# Shaping a minibinder against HTH-type transcriptional activator hxlR

Our target was the HTH-type transcriptional activator hxlR from Flavobacteriales.

Target sequence: MIALKRCQSQVGKKTIHSMENSTNPENECITYSEKSEKNYDALNTLQLISGKWKILIMKSIAKSCPKRFGELRKDMDSMSQGTLTTQLRELEENGLICRKIYAEVPPKVEYKLSNLGITLLPIISELGNWWQDYSLCIKNK

Starting binder: QELDTSGARQYGYPLNRRSAVDAVRRALRDFGVDEDVARRLLRQARRVARRAERENYDLDAVFVYYYQRIREAAAAQ

Predicted structure:
Amino acid sequence: MIALKRCQSQVGKKTIHSMENSTNPENECITYSEKSEKNYDALNTLQLISGKWKILIMKSIAKSCPKRFGELRKDMDSMSQGTLTTQLRELEENGLICRKIYAEVPPKVEYKLSNLGITLLPIISELGNWWQDYSLCIKNK
Amino acid sequence: QELDTSGARQYGYPLNRRSAVDAVRRALRDFGVDEDVARRLLRQARRVARRAERENYDLDAVFVYYYQRIREAAAAQ
């Protein structure tokens, strides 16, 4: 049996942030402007991966691809079957993961990141890097 | 065989065993499947949904699987 459901093609996106700084180190506010000047772009991105579970699901799939539903539930410890279904549906609808459903009984389902979802992983990683630095800053007080 | 989810979404996204079986029942009615075939498919769907719930399978996939069977049955009559 051959699975035919396809992930959506790669989105080749490069974001260039221009930072214009005028500083007096002792008392300065840092002035920042984004090149695009679209105030909601970062918020929209965060909304795609919002909530307790979506980043964790994407990272779980990234570590071992493809993933099955039961494997994802084990990785997410205590997440209900309905909650996982909702999260996976939203990720798929937003084009971040692909679902392949095989005609078996019960149906086998495999999940993988889409090409678009893969491009989001470095951004998620940078959020984690920022958190590490932040945590050290707060703890070393 | 990979299953196509298009068309199935008009029946929602089942989140649990009961809603998956209810979606199968609604699709059977809408496609006008022969009564004997419909009863067999619904009984199978109930049994498979119980197993899928127990064994941590995707319950929407159970509906999608039976949605495809329903379309095939309707096309054959």

Every structure and binding outcome here was computed, and none was measured in the laboratory.

## 1. L59K

We began in the binder's third helix, where L59 rested against target Q81. In the L59K variant, predicted recognition was poorer than in the starting design, our current lead. No reliable binding pose emerged, so we could only suspect that a charge was unwelcome in place of this hydrophobic side chain.

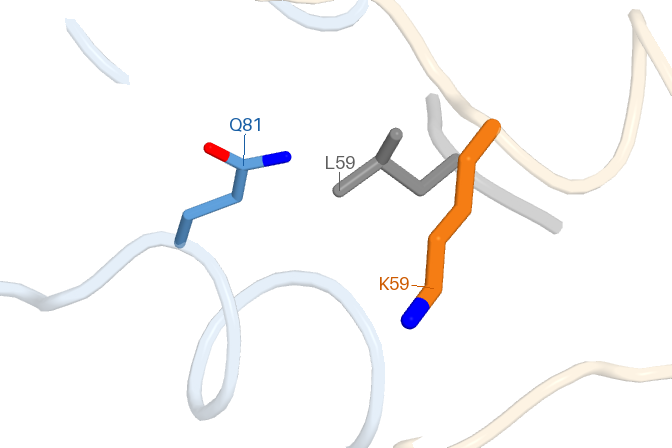
L59K beside target Q81, with the old side chain in gray, the new one in orange and the target in blue. Each close-up shows one of several predicted models, with close polar atoms joined by dashes; the text goes by what most predictions agree on, which may be fewer bonds.

## 2. D58F

Binder loop residue D58 touched target F69 and V109, formed a salt bridge with R99 and hydrogen-bonded to Y111. With D58F, predicted affinity fell far below the current lead's. The model could not place the binder with confidence. Phenylalanine could replace neither polar bond, which probably explained the loss.

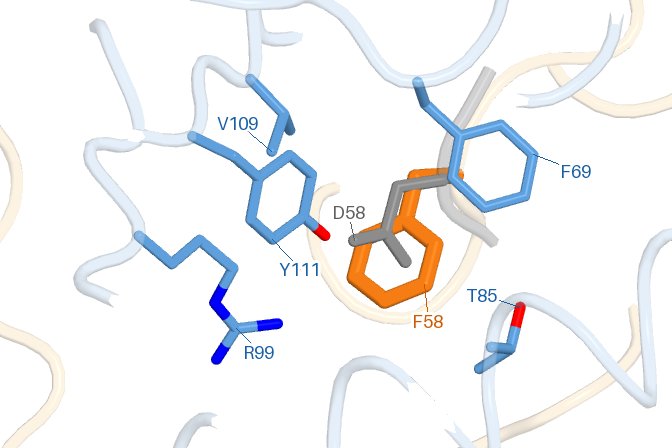
D58F with target F69, T85, R99, V109 and Y111.

## 3. R51W

In the binder's second helix, R51 lay against target P106. In the model, R51W appeared to leave the binder far worse at binding than the current lead. The pose became uncertain. Aromatic rings often stack well on proline, but perhaps this spot needed arginine's flexibility or charge.

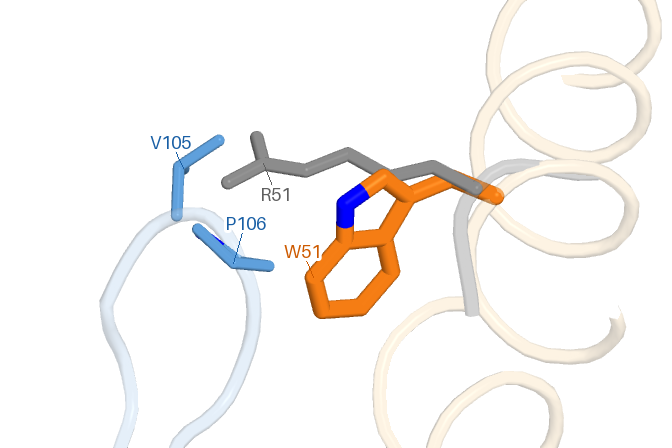
R51W with target V105 and P106.

## 4. L59T

Next, binder L59, the neighbor of target Q81, became threonine. With L59T in place, the binder was predicted to underperform the current lead. T59 only grazed Q81, although binder L15 gained contact with target R89. Since lysine had also fallen short, leucine's hydrophobic bulk seemed useful here.

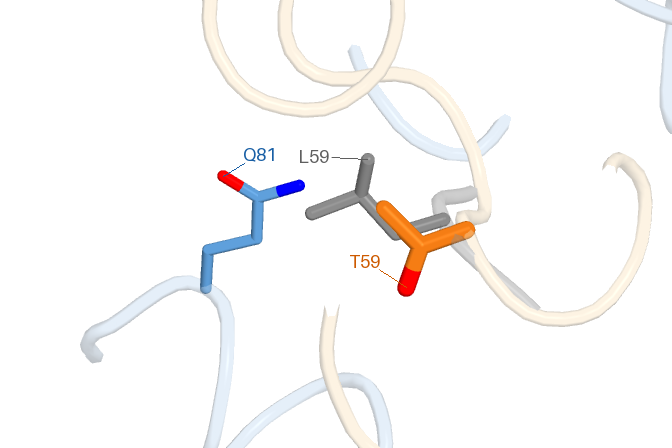
L59T with target Q81.

## 5. L3Q

Near the binder's N-terminus, L3 packed against target I101 and A103 and shared a backbone hydrogen bond with I101. The L3Q variant was predicted to recognize the target less well than the current lead. It gave no dependable pose. Glutamine has the same backbone groups, so the likelier cause was the loss of hydrophobic packing.

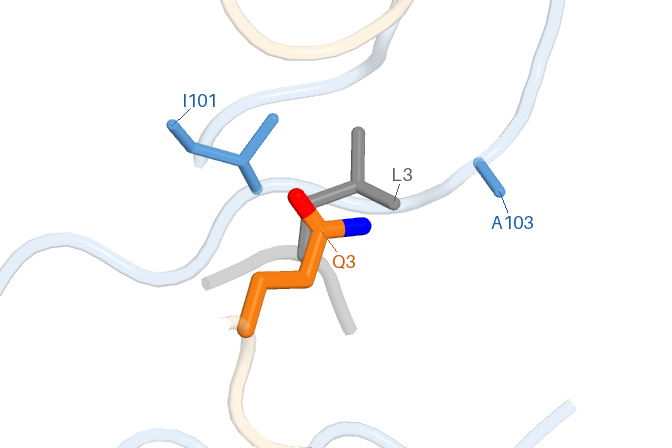
L3Q, laid onto the earlier design's pose, with target I101 and A103.

## 6. P14Q

Binder loop residue P14 only brushed target T85. On mutation to glutamine, computed affinity dropped relative to the current lead. The binder's placement was unresolved, and so faint a contact did not explain the result. Proline restricts the backbone and may have held this loop in shape.

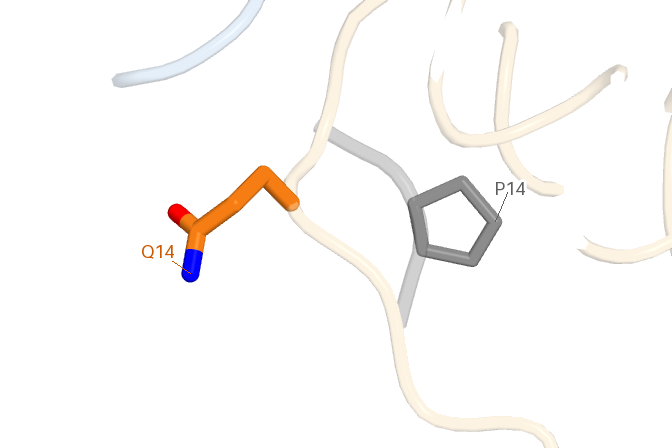
P14Q, laid onto the earlier design's pose, with no target residue near enough to draw.

## 7. A61Y

In the third helix, binder A61 sat against target I101. The A61Y mutation left modeled binding much weaker than the current lead's. No convincing complex formed. A plausible reading was that the helix approached the target too closely to fit a ring where a methyl group had been.

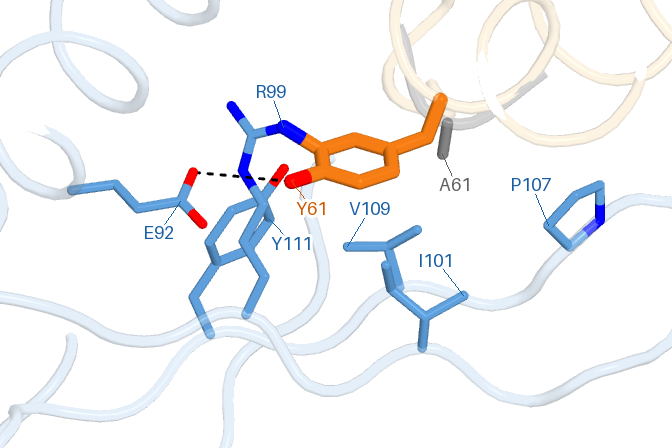
A61Y with target E92, R99, I101, P107, V109 and Y111.

## 8. T5Y

T5, in the binder's opening loop, made only glancing contact with target R99 and I101. Carrying T5Y, the binder roughly matched the current lead in predicted binding. The tyrosine hydrogen-bonded to target E92 and packed against I101, but the cost of ordering and desolvating it may have offset those contacts. T5 stayed.

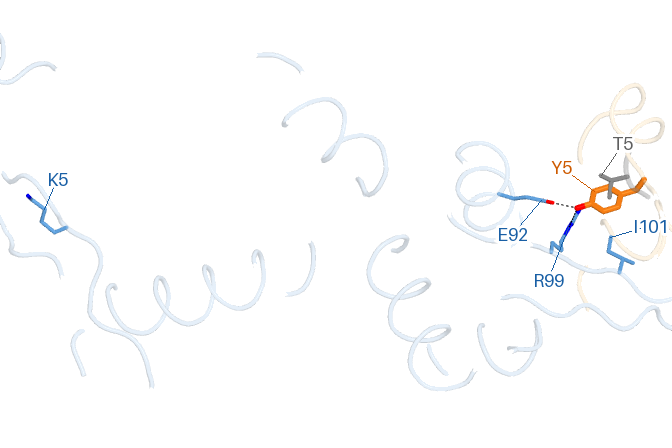
T5Y with target K5, E92, R99 and I101.

## 9. N56D

Binder N56, in the loop before the third helix, touched target R73 and hydrogen-bonded to it. In the N56D variant, predicted recognition improved, and it became the current lead.

D56 formed a salt bridge with target R73, packed against F69, G70 and R73, and shared a backbone hydrogen bond with G70. Binder E2 also gained a salt bridge to target K100. Aspartate is nearly the same shape as asparagine, so the benefit probably came from setting a negative charge beside the arginine.

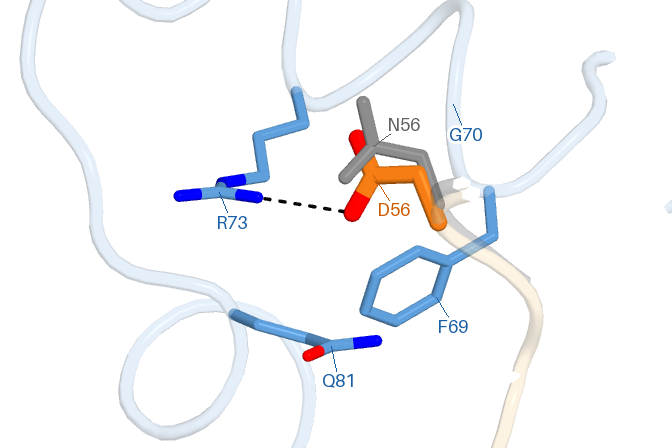
N56D with target F69, G70, R73 and Q81.

## 10. L3Q

In the lead carrying D56, binder L3 touched target I101, Y102 and A103 and kept its backbone bond to I101. Here L3Q lowered predicted affinity relative to the current lead. Q3 held no stable contact, binder Q1 lost its backbone bond to target A103, and binder E2 let go of target K100. The leucine apparently anchored the binder's N-terminal segment.

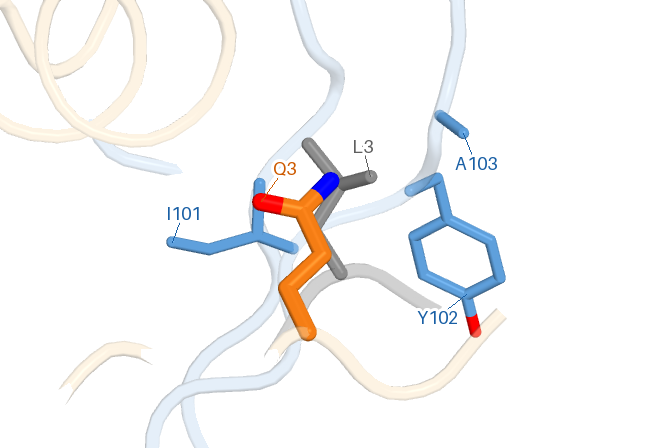
L3Q with target I101, Y102 and A103.

## 11. D58E

The D58E mutation lengthened the binder acid that contacted target F69, R99, V109 and Y111. In the model, it appeared to make the binder better at binding, and it joined N56D in the current lead.

E58 kept the same packing, salt bridge and hydrogen bond, while its neighbors shifted. Target Q81 gained hydrogen bonds to binder D56 and the backbone of binder E53, and lost its bond to the backbone of binder Y57. D56 also stopped packing against target G70. The extra methylene may have let the loop settle more comfortably.

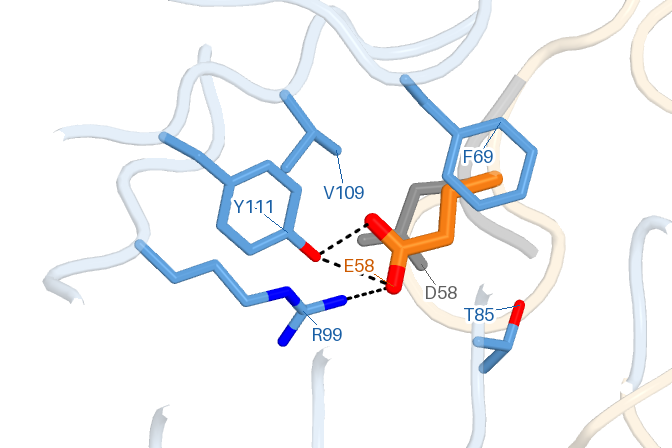
D58E with target F69, T85, R99, V109 and Y111.

## 12. V48W

Binder V48, in the second helix, nestled against target V105 and P106. With V48W in place, the binder was expected to underperform the current lead by a wide margin. No trustworthy pose was found. Tryptophan was probably too large to sit against this target loop.

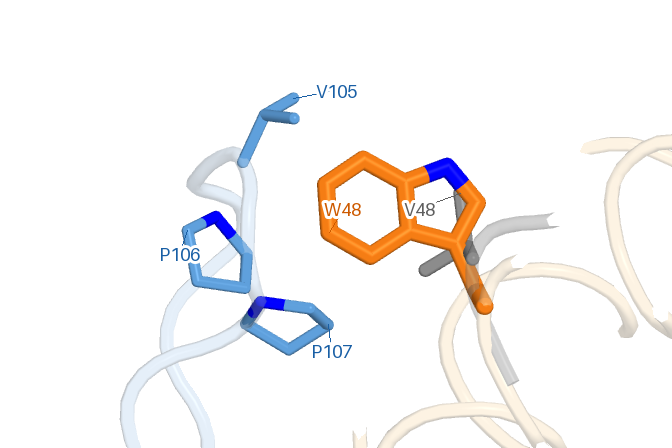
V48W with target V105, P106 and P107.

## 13. Y65W

From the third helix, binder Y65 met that same target loop at A103, V105 and P107. Predicted recognition was poorer in the Y65W variant than in the current lead. Tryptophan touched the same residues, so the contacts offered no explanation. Its larger ring may simply have fitted less well.

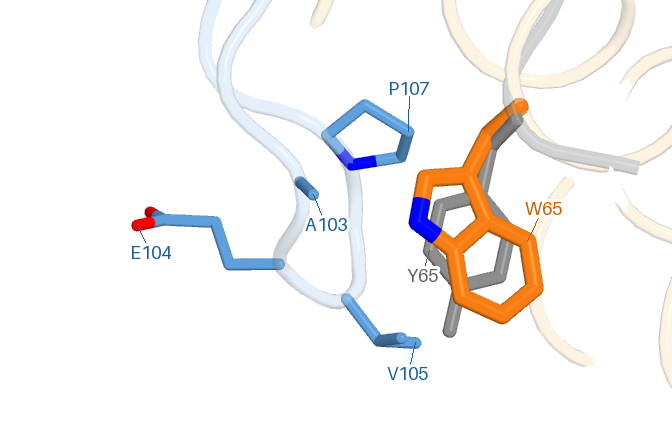
Y65W with target A103, E104, V105 and P107.

## 14. D60E

Binder D60, early in the third helix, formed a salt bridge with target R99. With D60E, computed affinity was diminished versus the current lead. Yet E60 bridged to both target R89 and R99, and binder D56 regained its packing against target G70. Binder Y13 traded contact with target T85 for a hydrogen bond to target E93.

These contacts did not readily explain the decline. Perhaps the longer acid disturbed its neighbors or cost more to hold still.

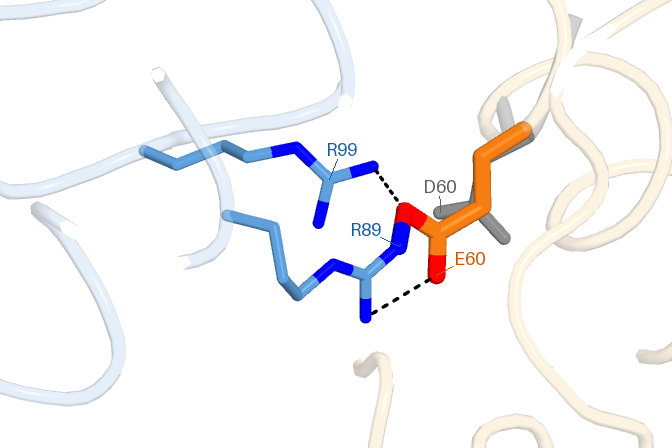
D60E with target R89 and R99.

## 15. A61W

By now, binder A61 rested against target P107. In the model, A61W appeared to leave binding far weaker than in the current lead. The complex could not be reliably assembled. As with tyrosine, the likely trouble was a large ring in a narrow gap.

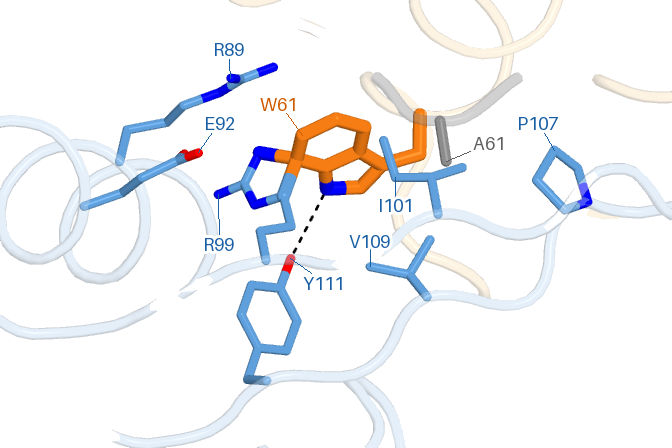
A61W with target R89, E92, R99, I101, P107, V109 and Y111.

## 16. E58H

Binder E58 lay against target F69 and V109 while bonding to R99 and Y111. With histidine there, the binder fell far behind the current lead in predicted binding. Its pose was uncertain. Histidine, like phenylalanine earlier, replaced a carboxylate with a ring, suggesting that this site depended on an acid.

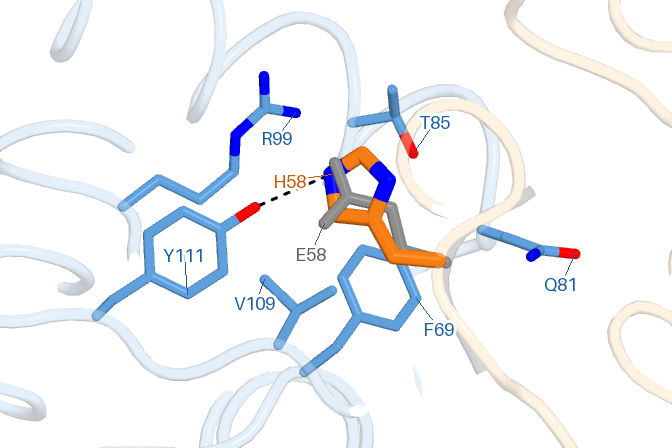
E58H with target F69, Q81, T85, R99, V109 and Y111.

## 17. D56I

In the same loop, binder D56 paired with target R73 and hydrogen-bonded to Q81. In the D56I variant, modeled recognition was much poorer than in the current lead. Isoleucine still touched R73, but the salt bridge and hydrogen bond vanished, as did binder E53's backbone bond to Q81. Packing alone seemed unable to replace that polar network.

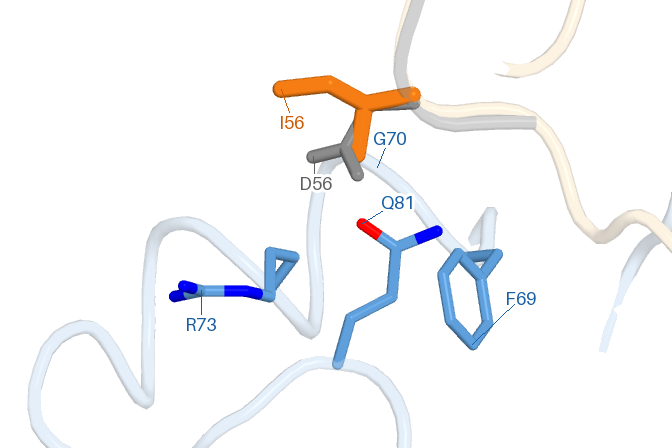
D56I with target F69, G70, R73 and Q81.

## 18. L15T

Binder loop residue L15 leaned on T85 in a target helix. With L15T, predicted affinity rose above the current lead's, and the mutation was kept. T15 touched target G82 as well as T85, and binder D56 again packed against target G70. The shorter, more polar side chain may have sat closer to the helix, where glycine left room.

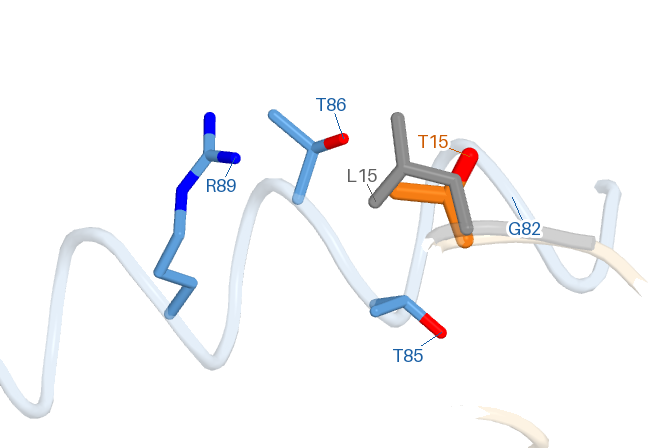
L15T with target G82, T85, T86 and R89.

## 19. A61I

The A61I mutation put a branched side chain where binder A61 met target P107. It left the modeled binder far worse at binding than the current lead. No credible pose remained. Alongside tyrosine and tryptophan, isoleucine pointed to size as the problem, whether or not the residue was aromatic.

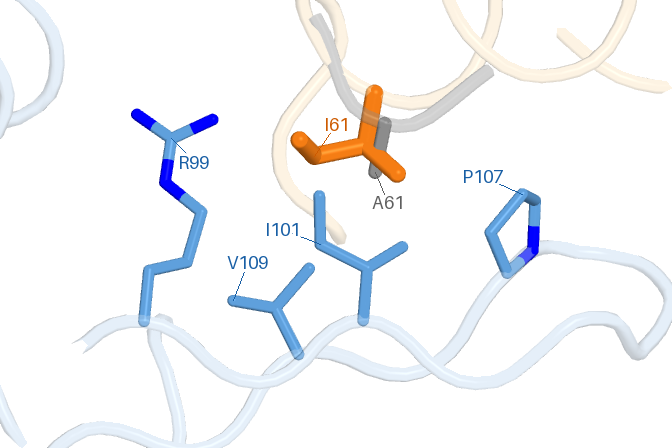
A61I with target R99, I101, P107 and V109.

## What this target wants from a binder

The best design carried L15T, N56D and D58E. Its interface was modeled with confidence, and its predicted binding was far better than the starting design's.

Final binder: QELDTSGARQYGYPTNRRSAVDAVRRALRDFGVDEDVARRLLRQARRVARRAEREDYELDAVFVYYYQRIREAAAAQ

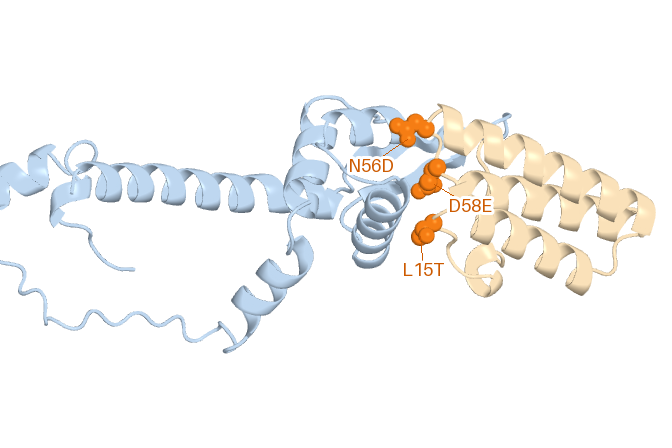
The final complex, with the target in pale blue, the binder in pale orange and the side chains that differ from the start as orange spheres.

The predictions favored well-placed acids facing the target's arginines: aspartate at binder position 56 for R73, glutamate at 58 for R99 and nearby Y111, and aspartate at 60 for R99. Length mattered, since the longer acid helped at 58 and hurt at 60.

Around those charges, they favored closely fitted packing. Binder L3 lay along target I101 to A103, while binder V48, R51, A61 and Y65 met the target loop from A103 to P107. Elsewhere in the binder, threonine was preferred at 15, proline at 14 and leucine at 59.

The models argued against extra bulk at binder positions 48, 51, 61 and 65, against polar replacements for L3 or L59, and against giving up the acids at 56 and 58. Added contacts alone were no guarantee of better predicted binding.